The target is a calcium-binding protein from Cyanophyceae, or possibly one domain of it.

Target sequence: MPQLAQDDDREQRIAMQVFVDIYEEAEAGLSWYYYLQHRVQFPFKAHWIKNRHQASLTAGEVVEVIGLPHEEDCEREMLVNIRYREEELEDEFAVPLANIVPIEADAETQEAIADWHYWVDMGYGLGEAAV

Starting binder sequence: SEEAERLRRENVYLMRLFGAAYASGDPALAEEFRSRLRELGIPVPPGMTLEELFAAANRELRERRAAQ

Modelled complex:
Amino acid sequence: MPQLAQDDDREQRIAMQVFVDIYEEAEAGLSWYYYLQHRVQFPFKAHWIKNRHQASLTAGEVVEVIGLPHEEDCEREMLVNIRYREEELEDEFAVPLANIVPIEADAETQEAIADWHYWVDMGYGLGEAAV
Amino acid sequence: SEEAERLRRENVYLMRLFGAAYASGDPALAEEFRSRLRELGIPVPPGMTLEELFAAANRELRERRAAQ
């Protein structure tokens, strides 16, 4: 799957809505963290999918996304806490937001998550030199 | 490629600088943004808004990456 083509409208929206206070490279993760914390309505149901681009018909397990972990856990990528339930077993743990596809989440939540997916798909990263 | 990766980092830098300048209204940040465009060889005509300049810069960087 090729990388997503650049979406100029989305890039302008991200610049204006995510990077509102701080512009130093080391703080890009905080900008994204607070943007998502503000815009995403938890909880919501989602598919937990290994690869968003190749998993359309073999969608992963349905999970409940229940919140963001502590911000220091999101220094390298945005994570979310999920609740996974199978029969009588229930587990909660953090997974990359890149692997989460919302189901019936509200429009603001869908847009914010799509913004993050775009950032990941473009290879932009979080305040580290690409290496 | 190394050049494509550099252009991506430059694009991120411009997004962050534009966002800060736009949100704050700080003329120093706006001038820093314009100065960075000039360093990249992107025209900065008088009278263009920051939004228009960012859109032009985005197009230019996309074209440069596509040429890689």

All structures and binding outcomes below come from computation, and none has been measured.

The first candidate changes binder Asn11 to Met and Val12 to Tyr, and is expected to reduce affinity. In the parent, which for now is the starting design, both residues sit in the first helix. Asn11 hydrogen-bonds to target Glu11 and Tyr124, while Val12 rests against target Trp119 and Tyr124. The candidate cannot be placed reliably on the target, so its contacts are unknown. Methionine lacks the amide for those bonds and tyrosine may be too bulky for the valine's place, so either could be responsible. The parent stays.

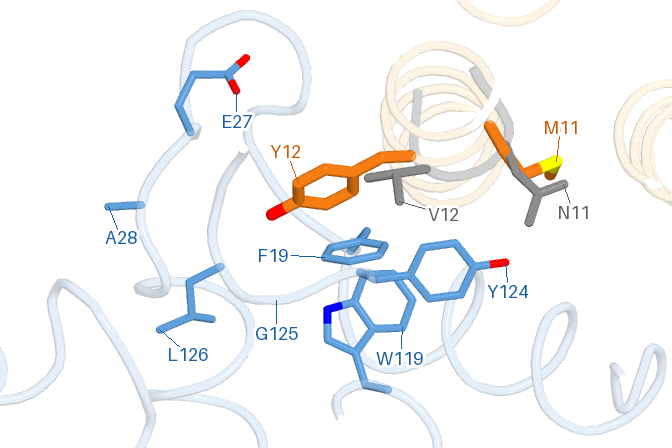
Binder Val12 to Tyr and Asn11 to Met near target Trp119 and Tyr124, with old side chains in gray, new ones in orange and target residues in blue. Here and below, any dashes link polar atoms that lie close in one sampled model; only those that persist from model to model count as bonds in the text.

Arg8 to Ile with Met15 to Leu is expected to reduce affinity sharply. Binder Arg8 lies against target Tyr124, and binder Met15, two turns along the first helix, touches target Glu11, Ala15, Phe19, Trp119 and Tyr124. No dependable binding geometry emerges for the candidate. A flexible, unbranched methionine may fit among those aromatic rings in a way that shorter, branched leucine cannot, although the pairing leaves that unproven. Both substitutions are dropped.

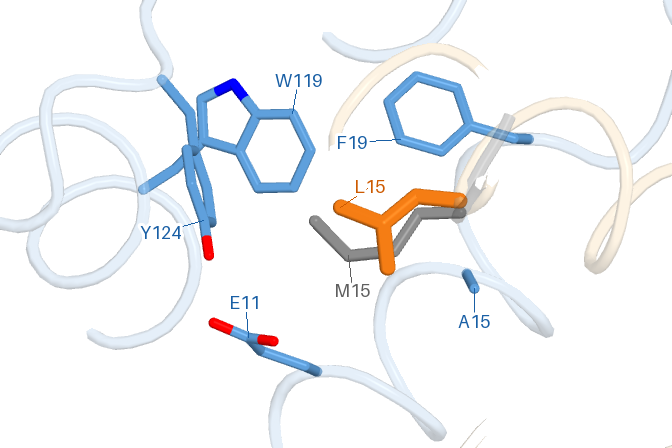
Binder Met15 to Leu among target Glu11, Ala15, Phe19, Trp119 and Tyr124.

Next come Arg16 to Val and Phe18 to Met, for which the expectation is lower affinity. Binder Arg16 stretches from the first helix across target Phe19, Tyr23, Glu25 and Ala28, and hydrogen-bonds to the backbone of Tyr23 and Glu24. Binder Phe18 covers target Ala15 and Met16. The candidate's position on the target is uncertain. Valine is probably too short to span this target loop, and methionine gives up the flat face of the phenylalanine. Neither is kept.

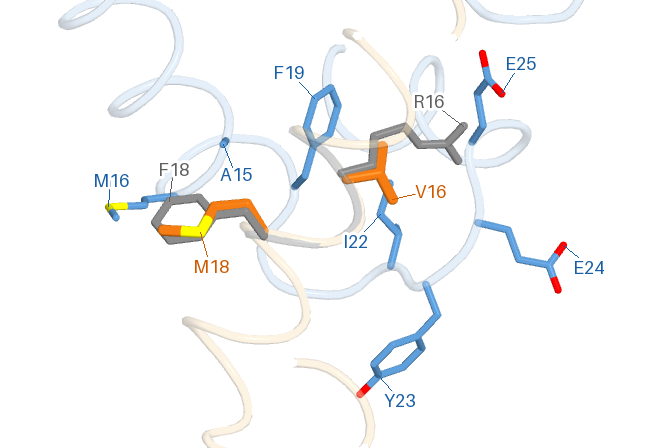
Binder Arg16 to Val and Phe18 to Met, with target Ala15, Met16, Phe19, Tyr23 and Glu25.

In the third helix, Glu51 to Leu and Phe54 to Arg are expected to reduce affinity by a wide margin. The parent's Glu51 makes a backbone hydrogen bond to target Gln12, and its Phe54 leans on target Gln12 and Ala15. The model finds no convincing arrangement for the new complex. Replacing a ring with a charged chain beside a small nonpolar residue is a plausible cost, but the leucine could also contribute. The parent is unchanged.

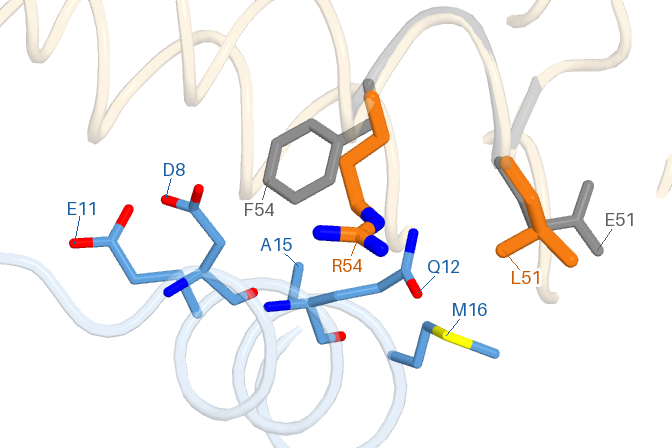
Binder Phe54 to Arg and Glu51 to Leu, laid onto the parent's pose near target Gln12 and Ala15.

Lower affinity is also expected from Tyr13 to Phe combined with Phe54 to Asn. Binder position 13, in the first helix, has no lasting contact with the target in either form. Asn54 hydrogen-bonds to target Gln12 but gives up the ring's contact with Ala15. Elsewhere, binder Arg59 gains a salt bridge to target Asp8, while binder Met15 loses target Glu11 and binder Arg65 loses its hydrogen bond to target Gln6. The new polar contacts apparently do not repay these losses, and the candidate is set aside.

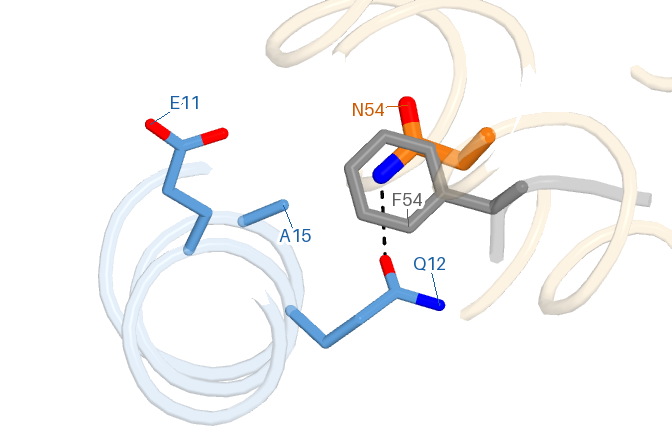
Binder Phe54 to Asn beside target Glu11, Gln12 and Ala15.

Arg8 to Ile, now paired with Ala20 to Met, is expected to reduce affinity greatly. In the parent, Arg8 touches target Tyr124, and Ala20 in the first helix forms a backbone-to-backbone hydrogen bond with target Phe19. The candidate has no trustworthy placement. Main chains that approach so closely may leave little room for methionine, though the isoleucine cannot be excluded as the cause. Neither carries forward.

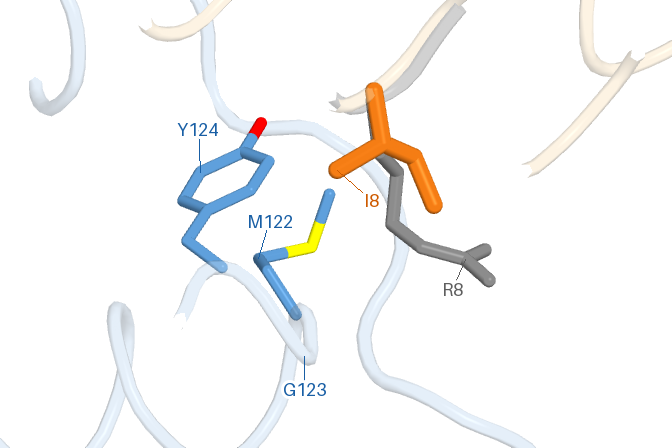
Binder Arg8 to Ile, laid onto the parent's pose beside target Met122, Gly123 and Tyr124.

Arg16 to Tyr together with Asn58 to Gln is expected to enhance affinity substantially. Binder Tyr16 gives up the arginine's bonds to the loop backbone and its contact with target Tyr23. It keeps target Phe19, Glu25 and Ala28 and adds Ile22 and Trp119, a largely nonpolar setting that suits a ring. In the third helix, Asn58 had a backbone hydrogen bond to target Gln6, whereas the longer Gln58 lies against target Asp8 and bonds to its backbone. Binder Arg8 also gains a hydrogen bond to the backbone of target Met122. Either substitution could account for the gain, and this candidate becomes the parent with both.

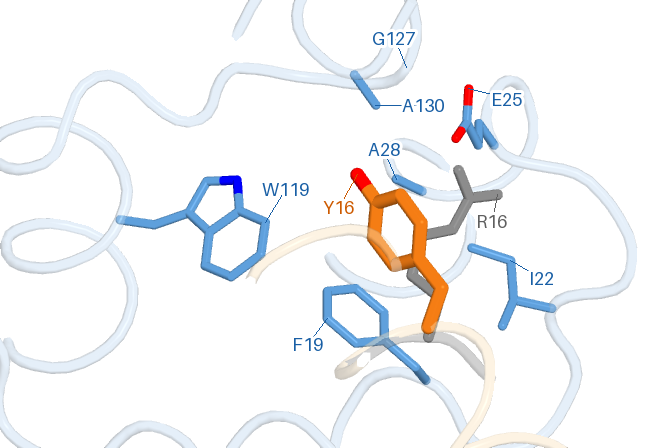
Binder Arg16 to Tyr among target Phe19, Ile22, Glu25, Ala28 and Trp119.

Returning Tyr16 to Arg while changing Ala23 to Arg is expected to cause a large drop in affinity. Of the tyrosine's partners, Arg16 retains only target Phe19. Binder Ala23, in the first helix, sits against target Val20; Arg23 keeps that contact and adds a hydrogen bond to the backbone of target Met16. However, the main-chain bond between binder Ala20 and target Phe19 disappears, suggesting that the larger residue may push the helix away. Both substitutions are discarded.

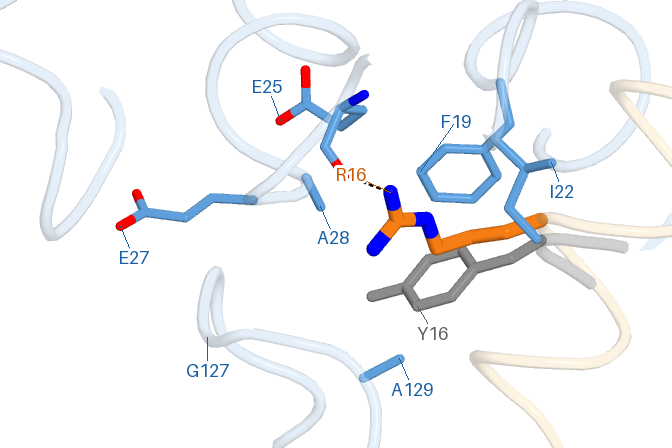
Binder Tyr16 to Arg near target Phe19, Ile22, Glu25 and Ala28.

With Tyr16 to Met and Ala23 to Gly, expected affinity stays about the same. Binder Met16 still reaches target Phe19, Ile22 and Glu25, though not Ala28 or Trp119. Gly23 only grazes target Val20, and binder Met15 loses target Ala15. Unless the substitutions offset each other, position 16 does not need a ring and position 23 tolerates a smaller residue. The parent keeps Tyr16 and Ala23.

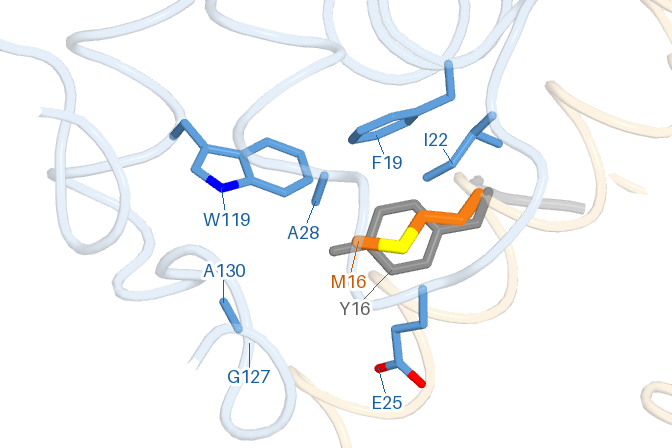
Binder Tyr16 to Met, shown with target Phe19, Ile22, Glu25, Ala28 and Trp119.

A steep fall in affinity is expected for Tyr16 to Phe with Ala23 to Leu. Binder Phe16 lies along target Ile22, Tyr23, Glu24 and Glu25, leaving Phe19, Ala28 and Trp119. Leu23 adds target Met16 to the Val20 contact, and binder Gln58 gains a backbone hydrogen bond to target Gln6. Yet binder Ala20 again loses its bond to target Phe19. That loss has now accompanied both large residues tried at 23, which points to crowding, although the displaced ring at 16 may matter too. The parent stands.

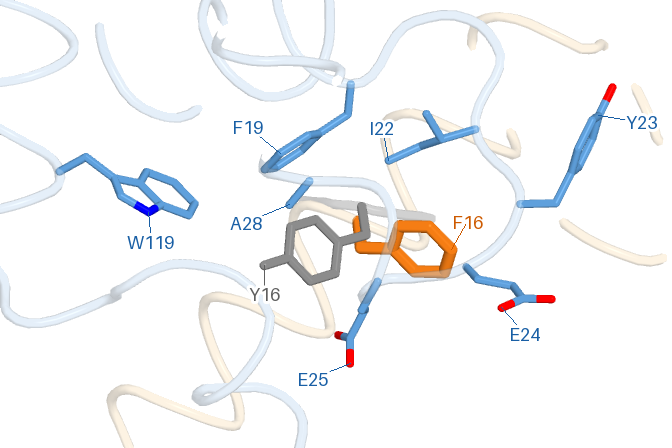
Binder Tyr16 to Phe with target Phe19, Trp119 and the stretch from Ile22 to Glu25.

The candidate carrying Arg8 to Tyr and Ala23 to Val is expected to reduce affinity markedly. Binder Tyr8 touches target Met122 and Tyr124 but lacks the arginine's hydrogen bond to the Met122 backbone. Val23 meets target Val20, as alanine did. These modest differences do not explain so large an effect, though this is another unfavorable pair with a residue bigger than alanine at 23. It is not adopted.

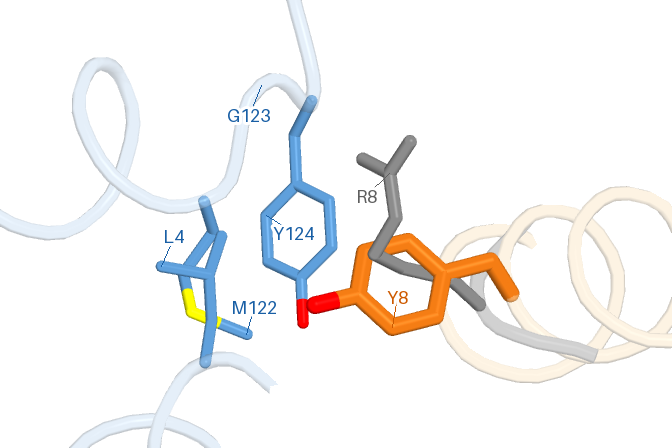
Binder Arg8 to Tyr next to target Met122, Gly123 and Tyr124.

Arg8 to Ile with Arg65 to Gln is expected to leave affinity essentially unchanged. Binder Ile8 stays against target Tyr124 without the bond to Met122. Position 65, in the third helix, only brushes target Gln6 with either side chain. The Met122 bond therefore seems dispensable. The result also shifts suspicion for the earlier Ile8 candidates toward Leu15 and Met20, although those had a different parent. Both arginines remain.

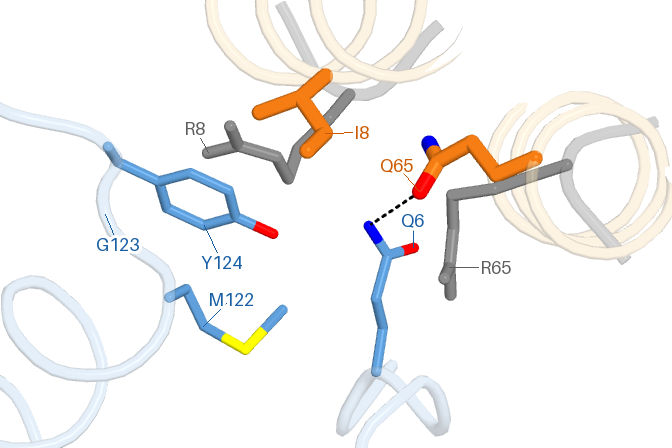
Binder Arg8 to Ile and Arg65 to Gln, with target Gln6, Met122, Gly123 and Tyr124.

Changing both Met15 and Phe18 to His is expected to reduce affinity severely. In the parent, binder Met15 contacts target Glu11, Ala15, Phe19 and Trp119, and binder Phe18 contacts target Gln12, Ala15 and Met16. No credible binding mode is found with the histidines. Polar rings probably suit this mostly hydrophobic patch poorly, since burying their nitrogens without hydrogen-bond partners is costly. The two effects cannot be separated, and neither substitution is retained.

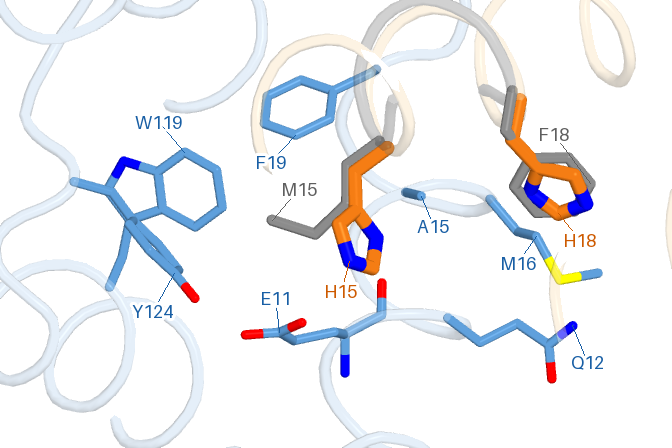
Binder Met15 to His and Phe18 to His, laid onto the parent's pose by target Ala15, Met16, Phe19 and Trp119.

Phe18 to Tyr and Gln58 to Glu together are expected to lower affinity considerably. The parent's Phe18 lies over target Gln12, Ala15 and Met16, and its Gln58 bonds to the backbone of target Asp8. The candidate's placement is too uncertain to give contacts. Glutamate loses the amide's hydrogen-bond donor and would bring a negative charge next to Asp8, while the tyrosine hydroxyl might be buried without a partner. Either would be unfavorable, and the parent is kept.

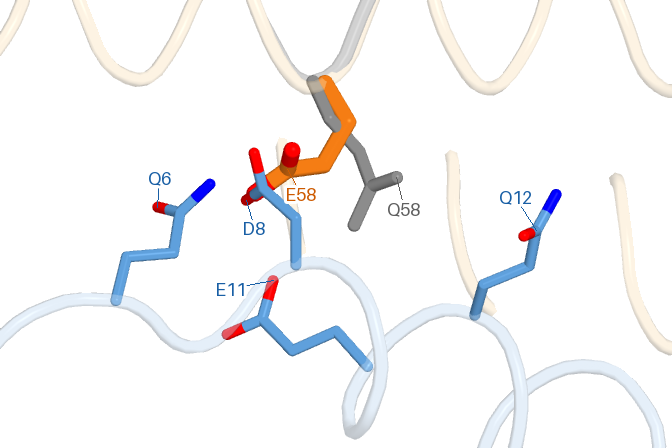
Binder Gln58 to Glu, laid onto the parent's pose near target Gln6, Asp8, Glu11 and Gln12.

Tyr13 to Glu with Tyr16 to Met is expected to enhance affinity. In this parent, binder Tyr13 touches target Glu25, whereas Glu13 has no persistent target contact. Binder Met16 lies against target Phe19, Glu24, Glu25 and Ala28, giving up Ile22 and Trp119. Binder Gln58 gains a backbone hydrogen bond to target Gln6, and binder Arg8 loses its bond to target Met122. The contacts offer no clear reason for the improvement. Met16 was neutral alongside Gly23, so Glu13 may be helping indirectly, or the glycine may have masked a benefit. Both substitutions enter the new parent.

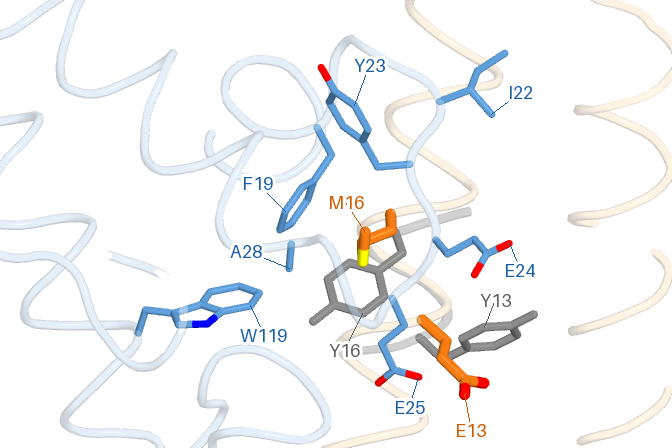
Binder Tyr16 to Met and Tyr13 to Glu, with target Phe19, Glu24, Glu25 and Ala28.

Arg9 to Lys with Val12 to Ala is expected to reduce affinity. Binder Arg9, in the first helix, makes only glancing contact with target Glu25, and Lys9 makes none consistently. Ala12 still touches target Trp119 and Tyr124, but with less nonpolar surface. Binder Met15 exchanges target Ala15 and Phe19 for Ile14, binder Met16 loses target Glu25, and binder Gln58 gains a hydrogen bond to target Glu11. The smaller residue at 12 may let the helix shift, though the lysine's role is not isolated. The parent stays.

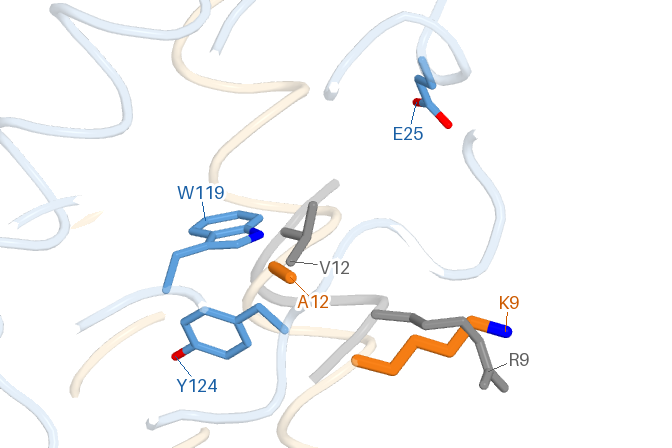
Binder Val12 to Ala and Arg9 to Lys near target Glu25, Trp119 and Tyr124.

The best design overall is this parent, which differs from the start by Tyr13 to Glu, Arg16 to Met and Asn58 to Gln. Its interface is predicted with confidence, and its expected affinity is far higher than that of the starting design.

Final binder sequence: SEEAERLRRENVELMMLFGAAYASGDPALAEEFRSRLRELGIPVPPGMTLEELFAAAQRELRERRAAQ

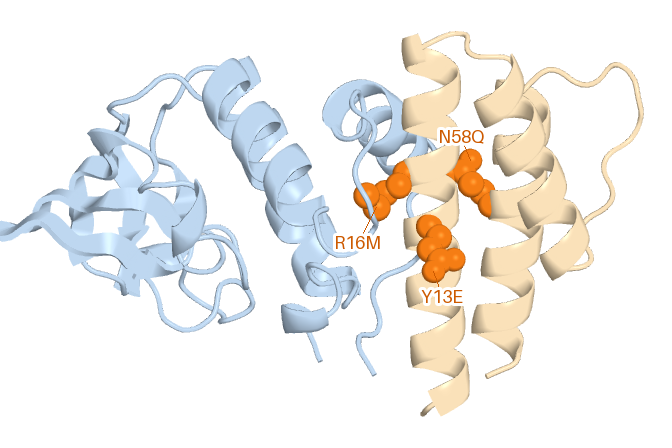
The whole final complex, with the target in pale blue, the binder in pale orange and the side chains that differ from the start as orange spheres.

The predictions favor a binder whose first helix lays nonpolar side chains over target Ala15, Met16, Phe19, Trp119 and Tyr124. Binder Val12, Met15 and Phe18 carry this patch, supported by Tyr22 against target Met16 and by hydrogen bonds from Asn11 to target Glu11 and Tyr124. Position 16 does best with methionine or tyrosine reaching target Phe19 and Glu25. Small residues are favored at 20 and 23, where the binder's main chain bonds to target Phe19 and approaches Val20. Position 8 can accept isoleucine, and position 13 needs no direct contact.

On the third helix, the predictions favor a ring at 54 against target Gln12, a neutral glutamine at 58 beside target Gln6 and Asp8, and the salt bridge from Arg62 to Asp8, which no candidate tests. They argue against polar replacements at 15, 18 and 54, a much larger or smaller residue at 12, added bulk at 20 or 23, and a negative charge at 58. Because every substitution comes paired with another, each of these preferences is an inference.